# Substitutions in an antibody Fv against a Pyrobaculum LigA domain protein

The target was a Pyrobaculum protein containing a LigA subunit domain of the extradiol ring-cleavage dioxygenase LigAB. Its binding site was mostly helical, with a few loop residues, and mixed charged side chains with nonpolar patches.

Target sequence: MISRNDKFKIESLLRDFHLKPEVRERFKKEPDRVMQEYGIDPNYWPLLKEGRLRTLYQMGIHQLLLYHLAHVLGIKRDEYVRRINSPEY

Starting Fv: VH: QVQLVQSGAEVKKPGSSVKVSCKASGGNFNSMALSWVRQAPGQGLEYLGYILIIADIVNYNEKFKGRVTITADKSTSTAYMELSSLRSEDTAVYYCARFRPPTIFSKKLDDVWGQGTMVTVSS VL: DVVMTQSPLSLPVTLGQPASISCRSSQSLSSSDGDTDLNWFQQRPGQSPRRLIYKGSNRASGVPDRFSGSGSGTDFTLKISRVEAEDVGVYYCMQDFYWPRTFGQGTKLEIK

A model of the two together, with the target as the first chain:
């Protein structure tokens, strides 16, 4: 499914959303460039930009890091819970 | 822009199977989520399921589980929906669609629908 | 599955007059955050459906401002302030709050 290397790159970005406010703000303005700088395969970029939290969870992305993505995307707590539990996401 | 082109109309006997294709162009196929929806003559729309191509994840409406199979071929940028054990009530236009709700990065809704494929099941 | 119930099922309207279509869901489609996953689609004769309204009240790109959506919880309304000839077709509500996505039965709008 997802390689360990791709997982690491995605999780590094999500971790930095919490640790590095400047990365979080840059992602909101130029998401593709930020994901490219983290070496994230373009095939995953829509999953991150669209907030497909259940898909990312099923791929093995750590649950706590998905909360950081939700925060950046403006996905509030009720919607986060709905998405992580919905097959559509 | 993304376009979805479906295979042509089919006439089938009860108990047989049909496989409808949906070829995507103008986008990154691997990153798409493609849905299948049907519409019986004079009736409303009914959701069959979808495929998240990058993750190879398929989710079916439970009503059709066991009879519907959704697949994708990345090499040809084509998704497929196969419905088995056909009955007369399966007569419908079958659509593939890419639904894309707005995000903070794009406020424009960017849905794309295929043209539809008429499947007629008659004895 | 969430049942979506539309009324009326047939809606003859005089050109230039307003139209109103009701949709009711068997479960609430509103989150405590205020967002509503209720959509309206238009299907013109012989065409694929197109989305008009998403998240209860937001117009899709290219949809005229005579279309408006409202409602929350379980009760939703699509309004057309002044019906034009191009508005003929079938209108569907759809929820995507719960799996699977489900549609209303459709409302056929006709010019009388």
């Amino acid at each position: 499914m997802i390689s360990r290397n791709d997982k690491f790159k995605i999780e590094s970005l999500l971790r930095d959303f919490h640790l590095k406010p400047e990365v979080r703000e840059r992602f909101k303005k130029e998401p593709d460039r930020v994901m490219q700088e983290y070496g994230i395969d373009p095939n995953y970029w829509p999953l991150l930009k669209e907030g497909r939290l259940r898909t990312l969870y099923q791929m093995g992305i750590h649950q706590l890091l998905l909360y950081h993505l939700a925060h950046v995307l403006g996905i509030k707590r009720d919607e986060y819970v709905r998405r992580i539990n919905s097959p559509e996401y | 822009q993304v376009q979805l082109v479906q295979s042509g109309a089919e006439v089938k006997k009860p108990g047989s199977s049909v496989k409808v294709s949906c070829k995507a162009s103008g986008g990154n196929f691997n990153s798409m989520a493609l849905s299948w929806v049907r519409q019986a003559p004079g009736q409303g729309l009914e959701y069959l399921g979808y495929i998240l191509i990058i993750a190879d994840i398929v989710n079916y409406n439970e009503k059709f589980k066991g009879r519907v199979t959704i697949t994708a071929d990345k090499s040809t940028s084509t998704a497929y929906m196969e419905l088995s054990s056909l009955r007369s009530e399966d007569t419908a236009v079958y659509y593939c669609a890419r639904f894309r709700p707005p995000t903070i990065f794009s406020k424009k809704l960017d849905d794309v629908w295929g043209q539809g494929t008429m499947v007629t099941v008659s004895s | 599955d969430v049942v979506m119930t539309q009324s009326p099922l047939s809606l003859p309207v005089t050109l230039g007059q307003p139209a109103s279509i009701s949709c009711r869901s068997s479960q609430s489609l509103s989150s405590s955050d205020g967002d509503t996953d209720l959509n309206w689609f238009q299907q013109r004769p012989g065409q694929s459906p197109r989305r008009l309204i998403y998240k209860g009240s937001n117009r899709a790109s290219g949809v005229p401002d005579r279309f408006s959506g409202s409602g929350s919880g379980t009760d939703f309304t699509l309004k057309i302030s002044r019906v034009e000839a191009e508005d003929v077709g079938v209108y569907y509500c759809m929820q995507d709050f719960y799996w699977p996505r489900t549609f209303g039965q459709g409302t056929k709008l006709e010019i009388k």

Binder residues are marked VH or VL, and unmarked residues belong to the target. Numbering runs sequentially along each chain. All structures and outcomes here were computed, not measured, and real binding may differ.

## Step 1: VL D37Y

VL Asp37, in CDR-L1, formed a salt bridge with Arg82 but lay near the like-charged Glu79. Against the starting design, the D37Y variant ranked far higher for predicted binding and became the running best.

The tyrosine hydrogen-bonded to Glu79 and packed against both Glu79 and Arg82. Relief of repulsion and added packing probably outweighed the lost salt bridge.

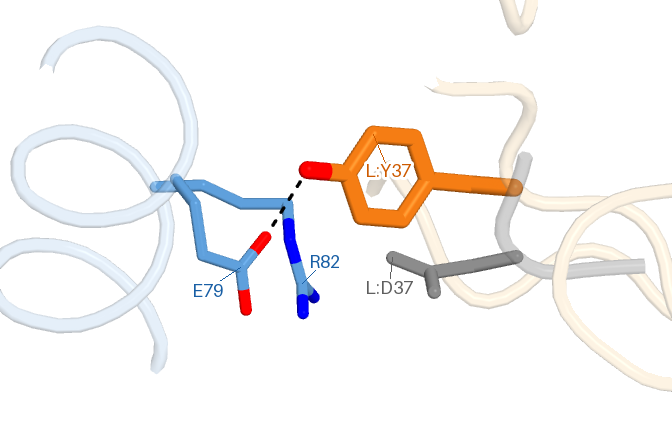
VL D37Y, with the old side chain in gray, the new one in orange, and target Glu79 and Arg82 in blue. Here and below, any dashes link polar atoms that lie close in one sampled model; the discussion ignores those that don't recur across predictions.

## Step 2: VH S31V + VH F105I

VH Ser31, in CDR-H1, rested against Asn43 and Pro46, while VH Phe105, in CDR-H3, covered Phe27, Lys28, Pro31, Lys49 and Leu73. With both substitutions, the Fv was expected to bind far less strongly, and neither was kept.

The valine only grazed Asn43, Tyr44 and Leu47, whereas the isoleucine retained the phenylalanine's partners. A poorly fitting branched residue or the missing aromatic ring could have been responsible.

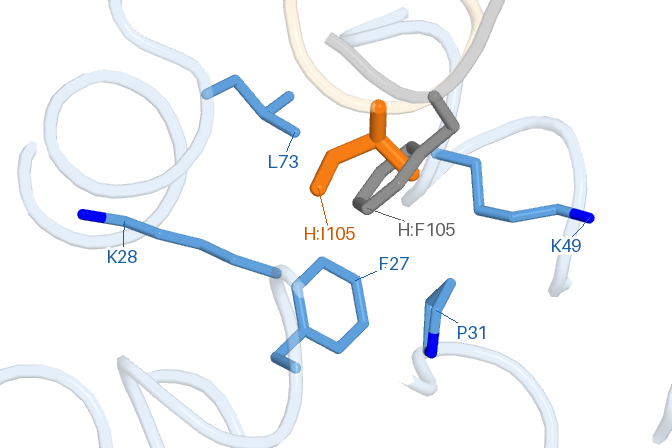
VH F105I beside target Phe27, Lys28, Pro31, Lys49 and Leu73.

## Step 3: VH P102E + VL F97E

VH Pro102, in CDR-H3, scarcely reached Arg83, and VL Phe97, in CDR-L3, lay against Arg82. The pair weakened predicted binding and was dropped.

VH Glu102 hydrogen-bonded through its backbone to Arg83, but VL Glu97 kept little contact with Arg82. Neither formed a salt bridge, so the new charges may have offered little in exchange for lost rigidity and packing.

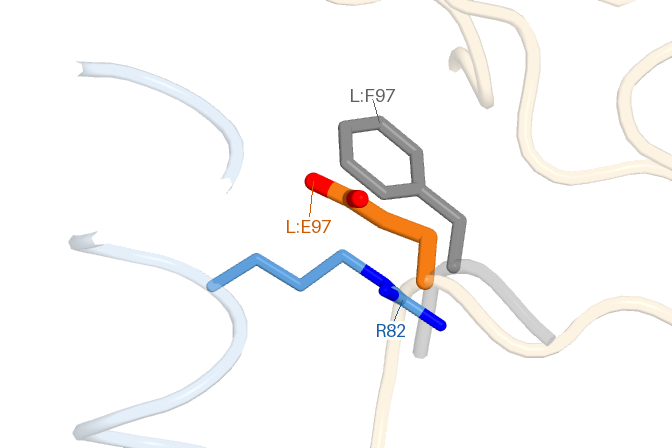
VL F97E beside target Arg82.

## Step 4: VL R101A

VL Arg101, in CDR-L3, packed against Glu88 and formed a salt bridge with it. The predicted change in binding for R101A was a decrease, so the arginine stayed.

Alanine made no stable contact with the target, suggesting that the long, positive side chain was needed to engage Glu88 from here.

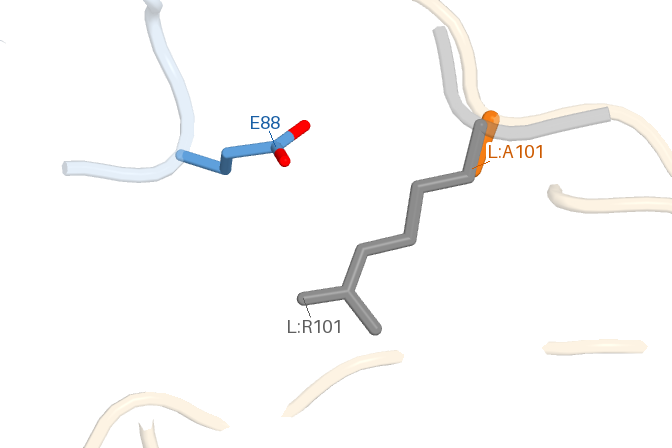
VL R101A beside target Glu88.

## Step 5: VH P101Y

VH Pro101, in CDR-H3, sat against Glu50 and Tyr89. Compared with the running best, the P101Y variant ranked lower for predicted binding and was set aside.

Despite its size, the tyrosine only brushed Tyr89. Proline's compact ring and restricted backbone probably suited this part of the loop better.

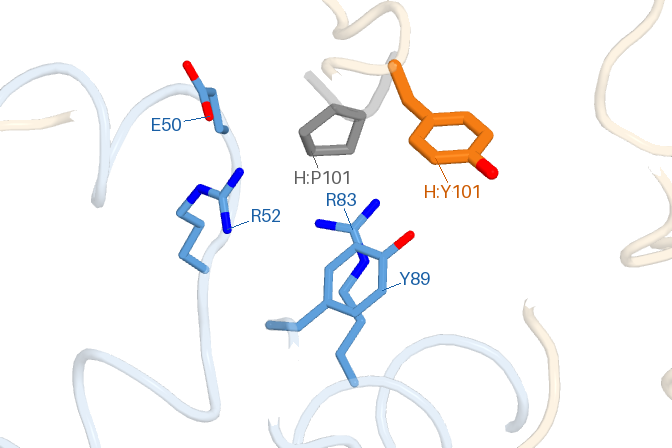
VH P101Y with target Glu50, Arg52, Arg83 and Tyr89.

## Step 6: VH L52E

VH Leu52, in CDR-H2, packed against Leu47 and Thr55. With L52E, the Fv was expected to bind more strongly, and it became the running best.

The glutamate formed a salt bridge with target Arg52 and a hydrogen bond to Thr55. VH Ser31 also gained hydrogen bonds, although VH Tyr50 and VH Asn59 lost bonds to the target backbone. An acid apparently matched these basic and polar neighbours better than leucine had.

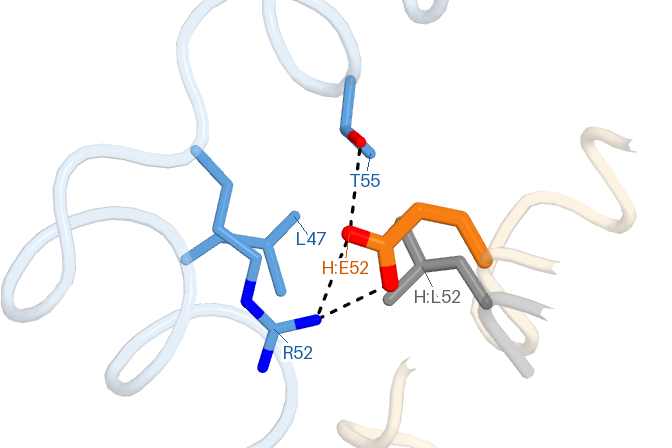
VH L52E with target Leu47, Arg52 and Thr55.

## Step 7: VH S106I

VH Ser106, in CDR-H3, had no lasting contact with the target. S106I left predicted binding essentially unchanged and was not carried forward.

The isoleucine just reached Glu50, and probably buried too little surface to matter.

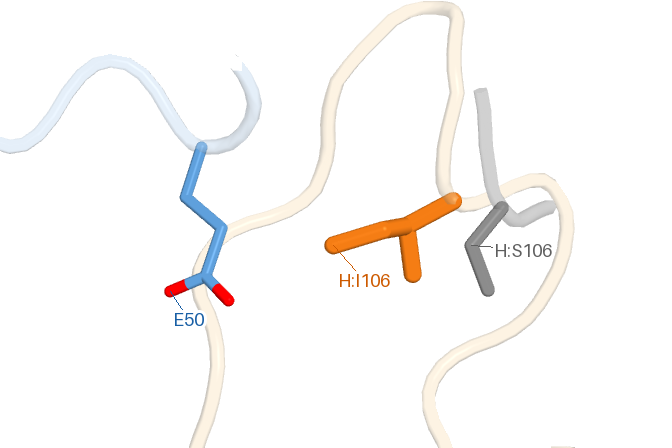
VH S106I beside target Glu50.

## Step 8: VL W99F

VL Trp99, in CDR-L3, rested on Pro87. The computed change in binding for W99F was negligible, and the tryptophan stayed.

Phenylalanine rested on the same proline. Aromatic faces pack well against proline rings, and the smaller one seemed sufficient.

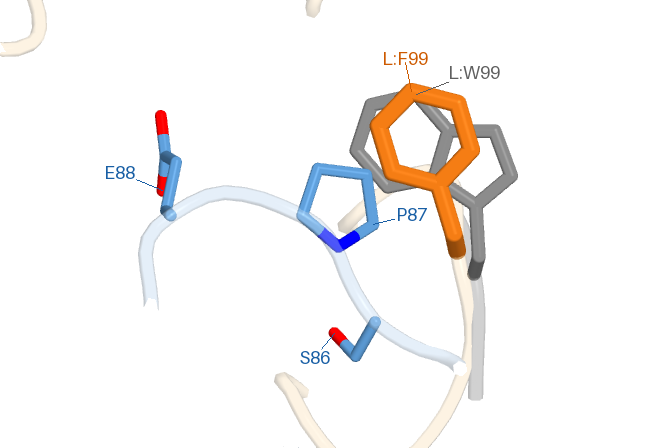
VL W99F with target Ser86, Pro87 and Glu88.

## Step 9: VH F105W

VH Phe105 still covered Phe27, Lys28, Pro31, Lys49 and Leu73. The F105W variant ranked about level with the running best for predicted binding and did not replace it.

Tryptophan covered the same patch and added a hydrogen bond to the Lys28 backbone. That bond may simply have replaced one to water.

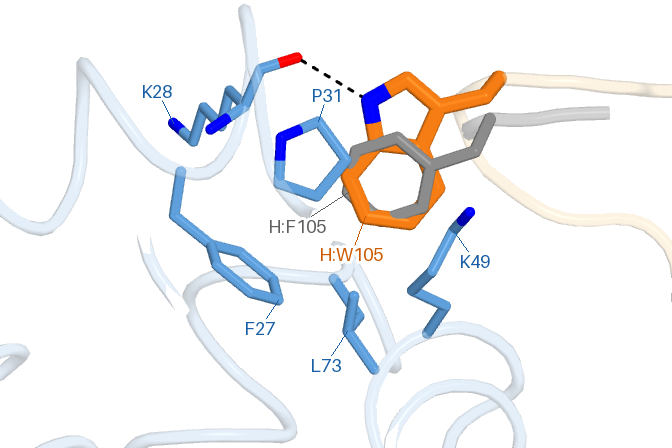
VH F105W beside target Phe27, Lys28, Pro31, Lys49 and Leu73.

## Step 10: VL S32G

VL Ser32, in CDR-L1, hydrogen-bonded to Asp78 through both its backbone and its hydroxyl. With S32G, the Fv was expected to bind about as strongly, and the serine was retained.

Glycine preserved the backbone bond, and the backbone of VL Asp33 gained a bond to Asp78. The hydroxyl therefore appeared dispensable.

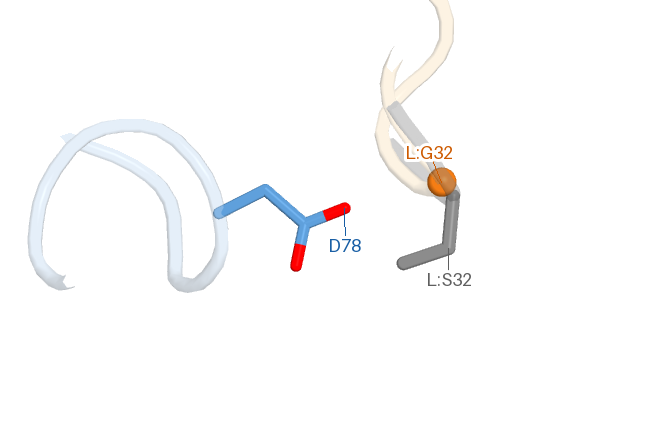
VL S32G beside target Asp78.

## Step 11: VH N30R + VH F99T

VH Asn30, in CDR-H1, lightly touched Asn43, and VH Phe99, in CDR-H3, hydrogen-bonded through its backbone to Tyr89. Together, the substitutions left predicted binding much the same and were not kept.

The arginine packed against Asn43, while the threonine lost the backbone bond and only skimmed Glu88 and Tyr89. Their effects may have cancelled, or both may have been small.

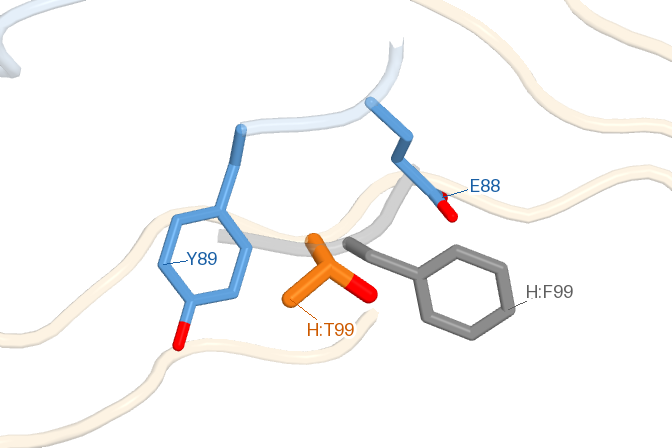
VH F99T with target Glu88 and Tyr89.

## Step 12: VL S32K

VL Ser32 again began with backbone and hydroxyl bonds to Asp78. No appreciable change in binding was predicted for S32K, so the running best stood.

Lysine kept the backbone bond but formed no salt bridge with Asp78. A nearby opposite charge was apparently not enough to help.

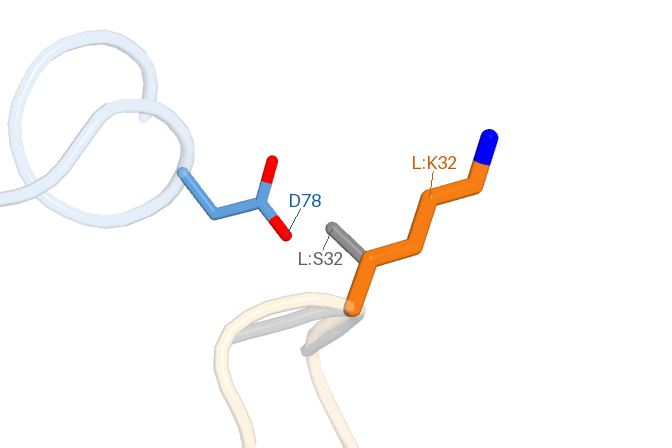
VL S32K beside target Asp78.

## Step 13: VH S31M

VH Ser31 now hydrogen-bonded to the Asn43 backbone, touched Pro46 and bonded through its own backbone to Arg52. S31M greatly weakened predicted binding and was dropped.

Methionine packed against Pro42, Asn43 and Pro46 and kept the Arg52 bond, but Asn43 lost its hydrogen bonds with both this position and VH Asn28. The site probably favored a small polar residue, which would also fit the valine-containing pair in step 2.

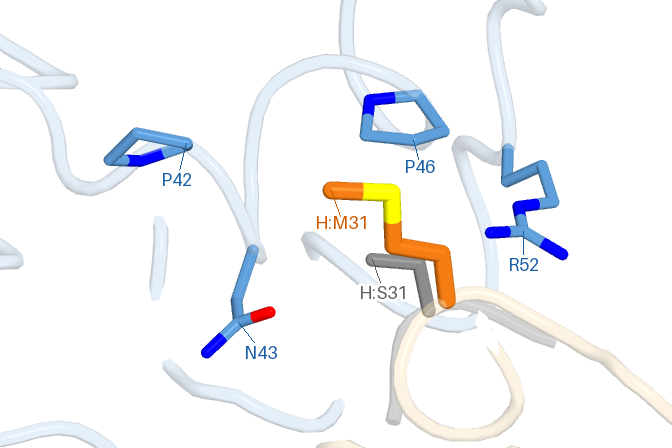
VH S31M with target Pro42, Asn43, Pro46 and Arg52.

## Step 14: VH I54L + VL F97R

VH Ile54, in CDR-H2, contacted Asn43, Tyr44 and Leu47, and VL Phe97 lay against Arg82. Compared with the running best, this variant ranked higher for predicted binding, and both substitutions were carried forward.

The leucine kept the isoleucine's partners and also reached Met59. VL Arg97 hardly touched Arg82, but VL Arg101 gained hydrogen bonds to Ser86 and the Glu88 backbone. Wider packing or these bonds may have helped, though neither substitution was tested alone.

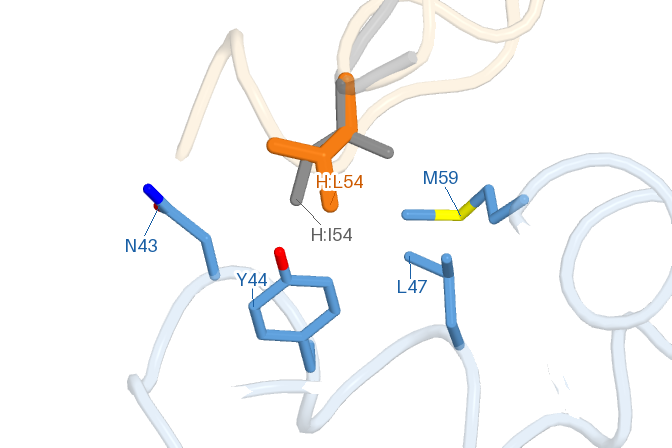
VH I54L with target Asn43, Tyr44, Leu47 and Met59.

## Step 15: VL S32W

VL Ser32 still held Asp78 through its backbone and hydroxyl. With S32W, the Fv was expected to bind about as strongly, and the serine stayed.

Tryptophan packed against Asp78 and, like glycine and lysine, preserved the backbone bond. Any contribution from this position probably came mainly from its backbone.

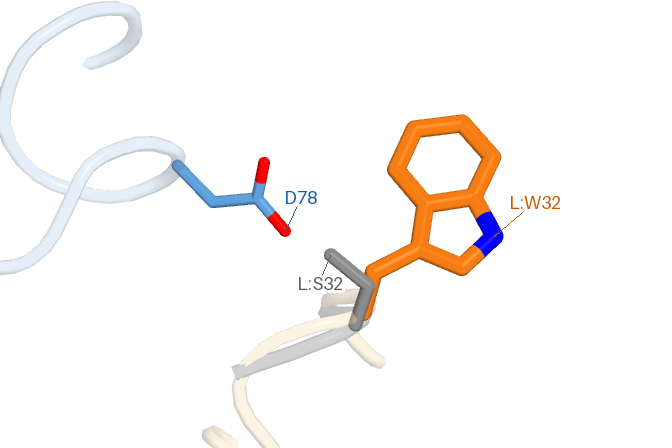
VL S32W beside target Asp78.

## The best design

The overall best carried VH L52E + VH I54L + VL D37Y + VL F97R. It ranked far above the start for predicted binding, and its interface was modelled with confidence.

Final Fv: VH: QVQLVQSGAEVKKPGSSVKVSCKASGGNFNSMALSWVRQAPGQGLEYLGYIEILADIVNYNEKFKGRVTITADKSTSTAYMELSSLRSEDTAVYYCARFRPPTIFSKKLDDVWGQGTMVTVSS VL: DVVMTQSPLSLPVTLGQPASISCRSSQSLSSSDGDTYLNWFQQRPGQSPRRLIYKGSNRASGVPDRFSGSGSGTDFTLKISRVEAEDVGVYYCMQDRYWPRTFGQGTKLEIK

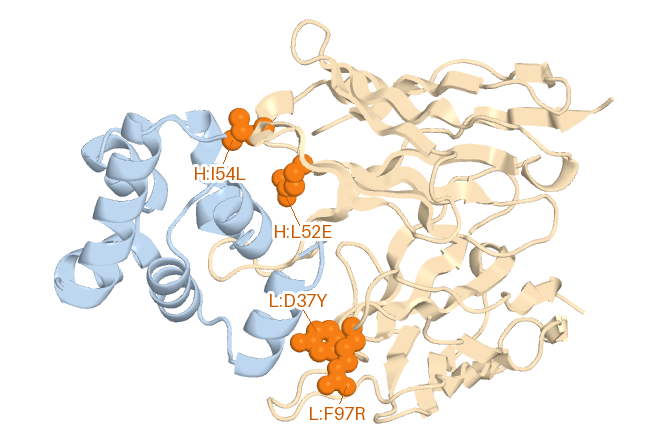
The final complex, with the target in pale blue, the binder in pale orange, and side chains that differ from the start as orange spheres.

## What this target wanted from a binder

The predictions favored side chains matched to local charge: tyrosine at VL 37 against Glu79 and Arg82, glutamate at VH 52 against Arg52 and Thr55, and arginine at VL 101 against Glu88. They also favored a small polar serine at VH 31 and a compact proline at VH 101.

Either phenylalanine or tryptophan served at VH 105, on the patch around Phe27, and at VL 99, on Pro87. Leucine at VH 54 and arginine at VL 97 were favored as a pair, while the side chains tried at VL 32 and VH 106 made little difference.

The predictions argued against bulk at VH 31 or VH 101, an acid at VL 37, removal of the VL 101 arginine, and paired glutamates at VH 102 and VL 97.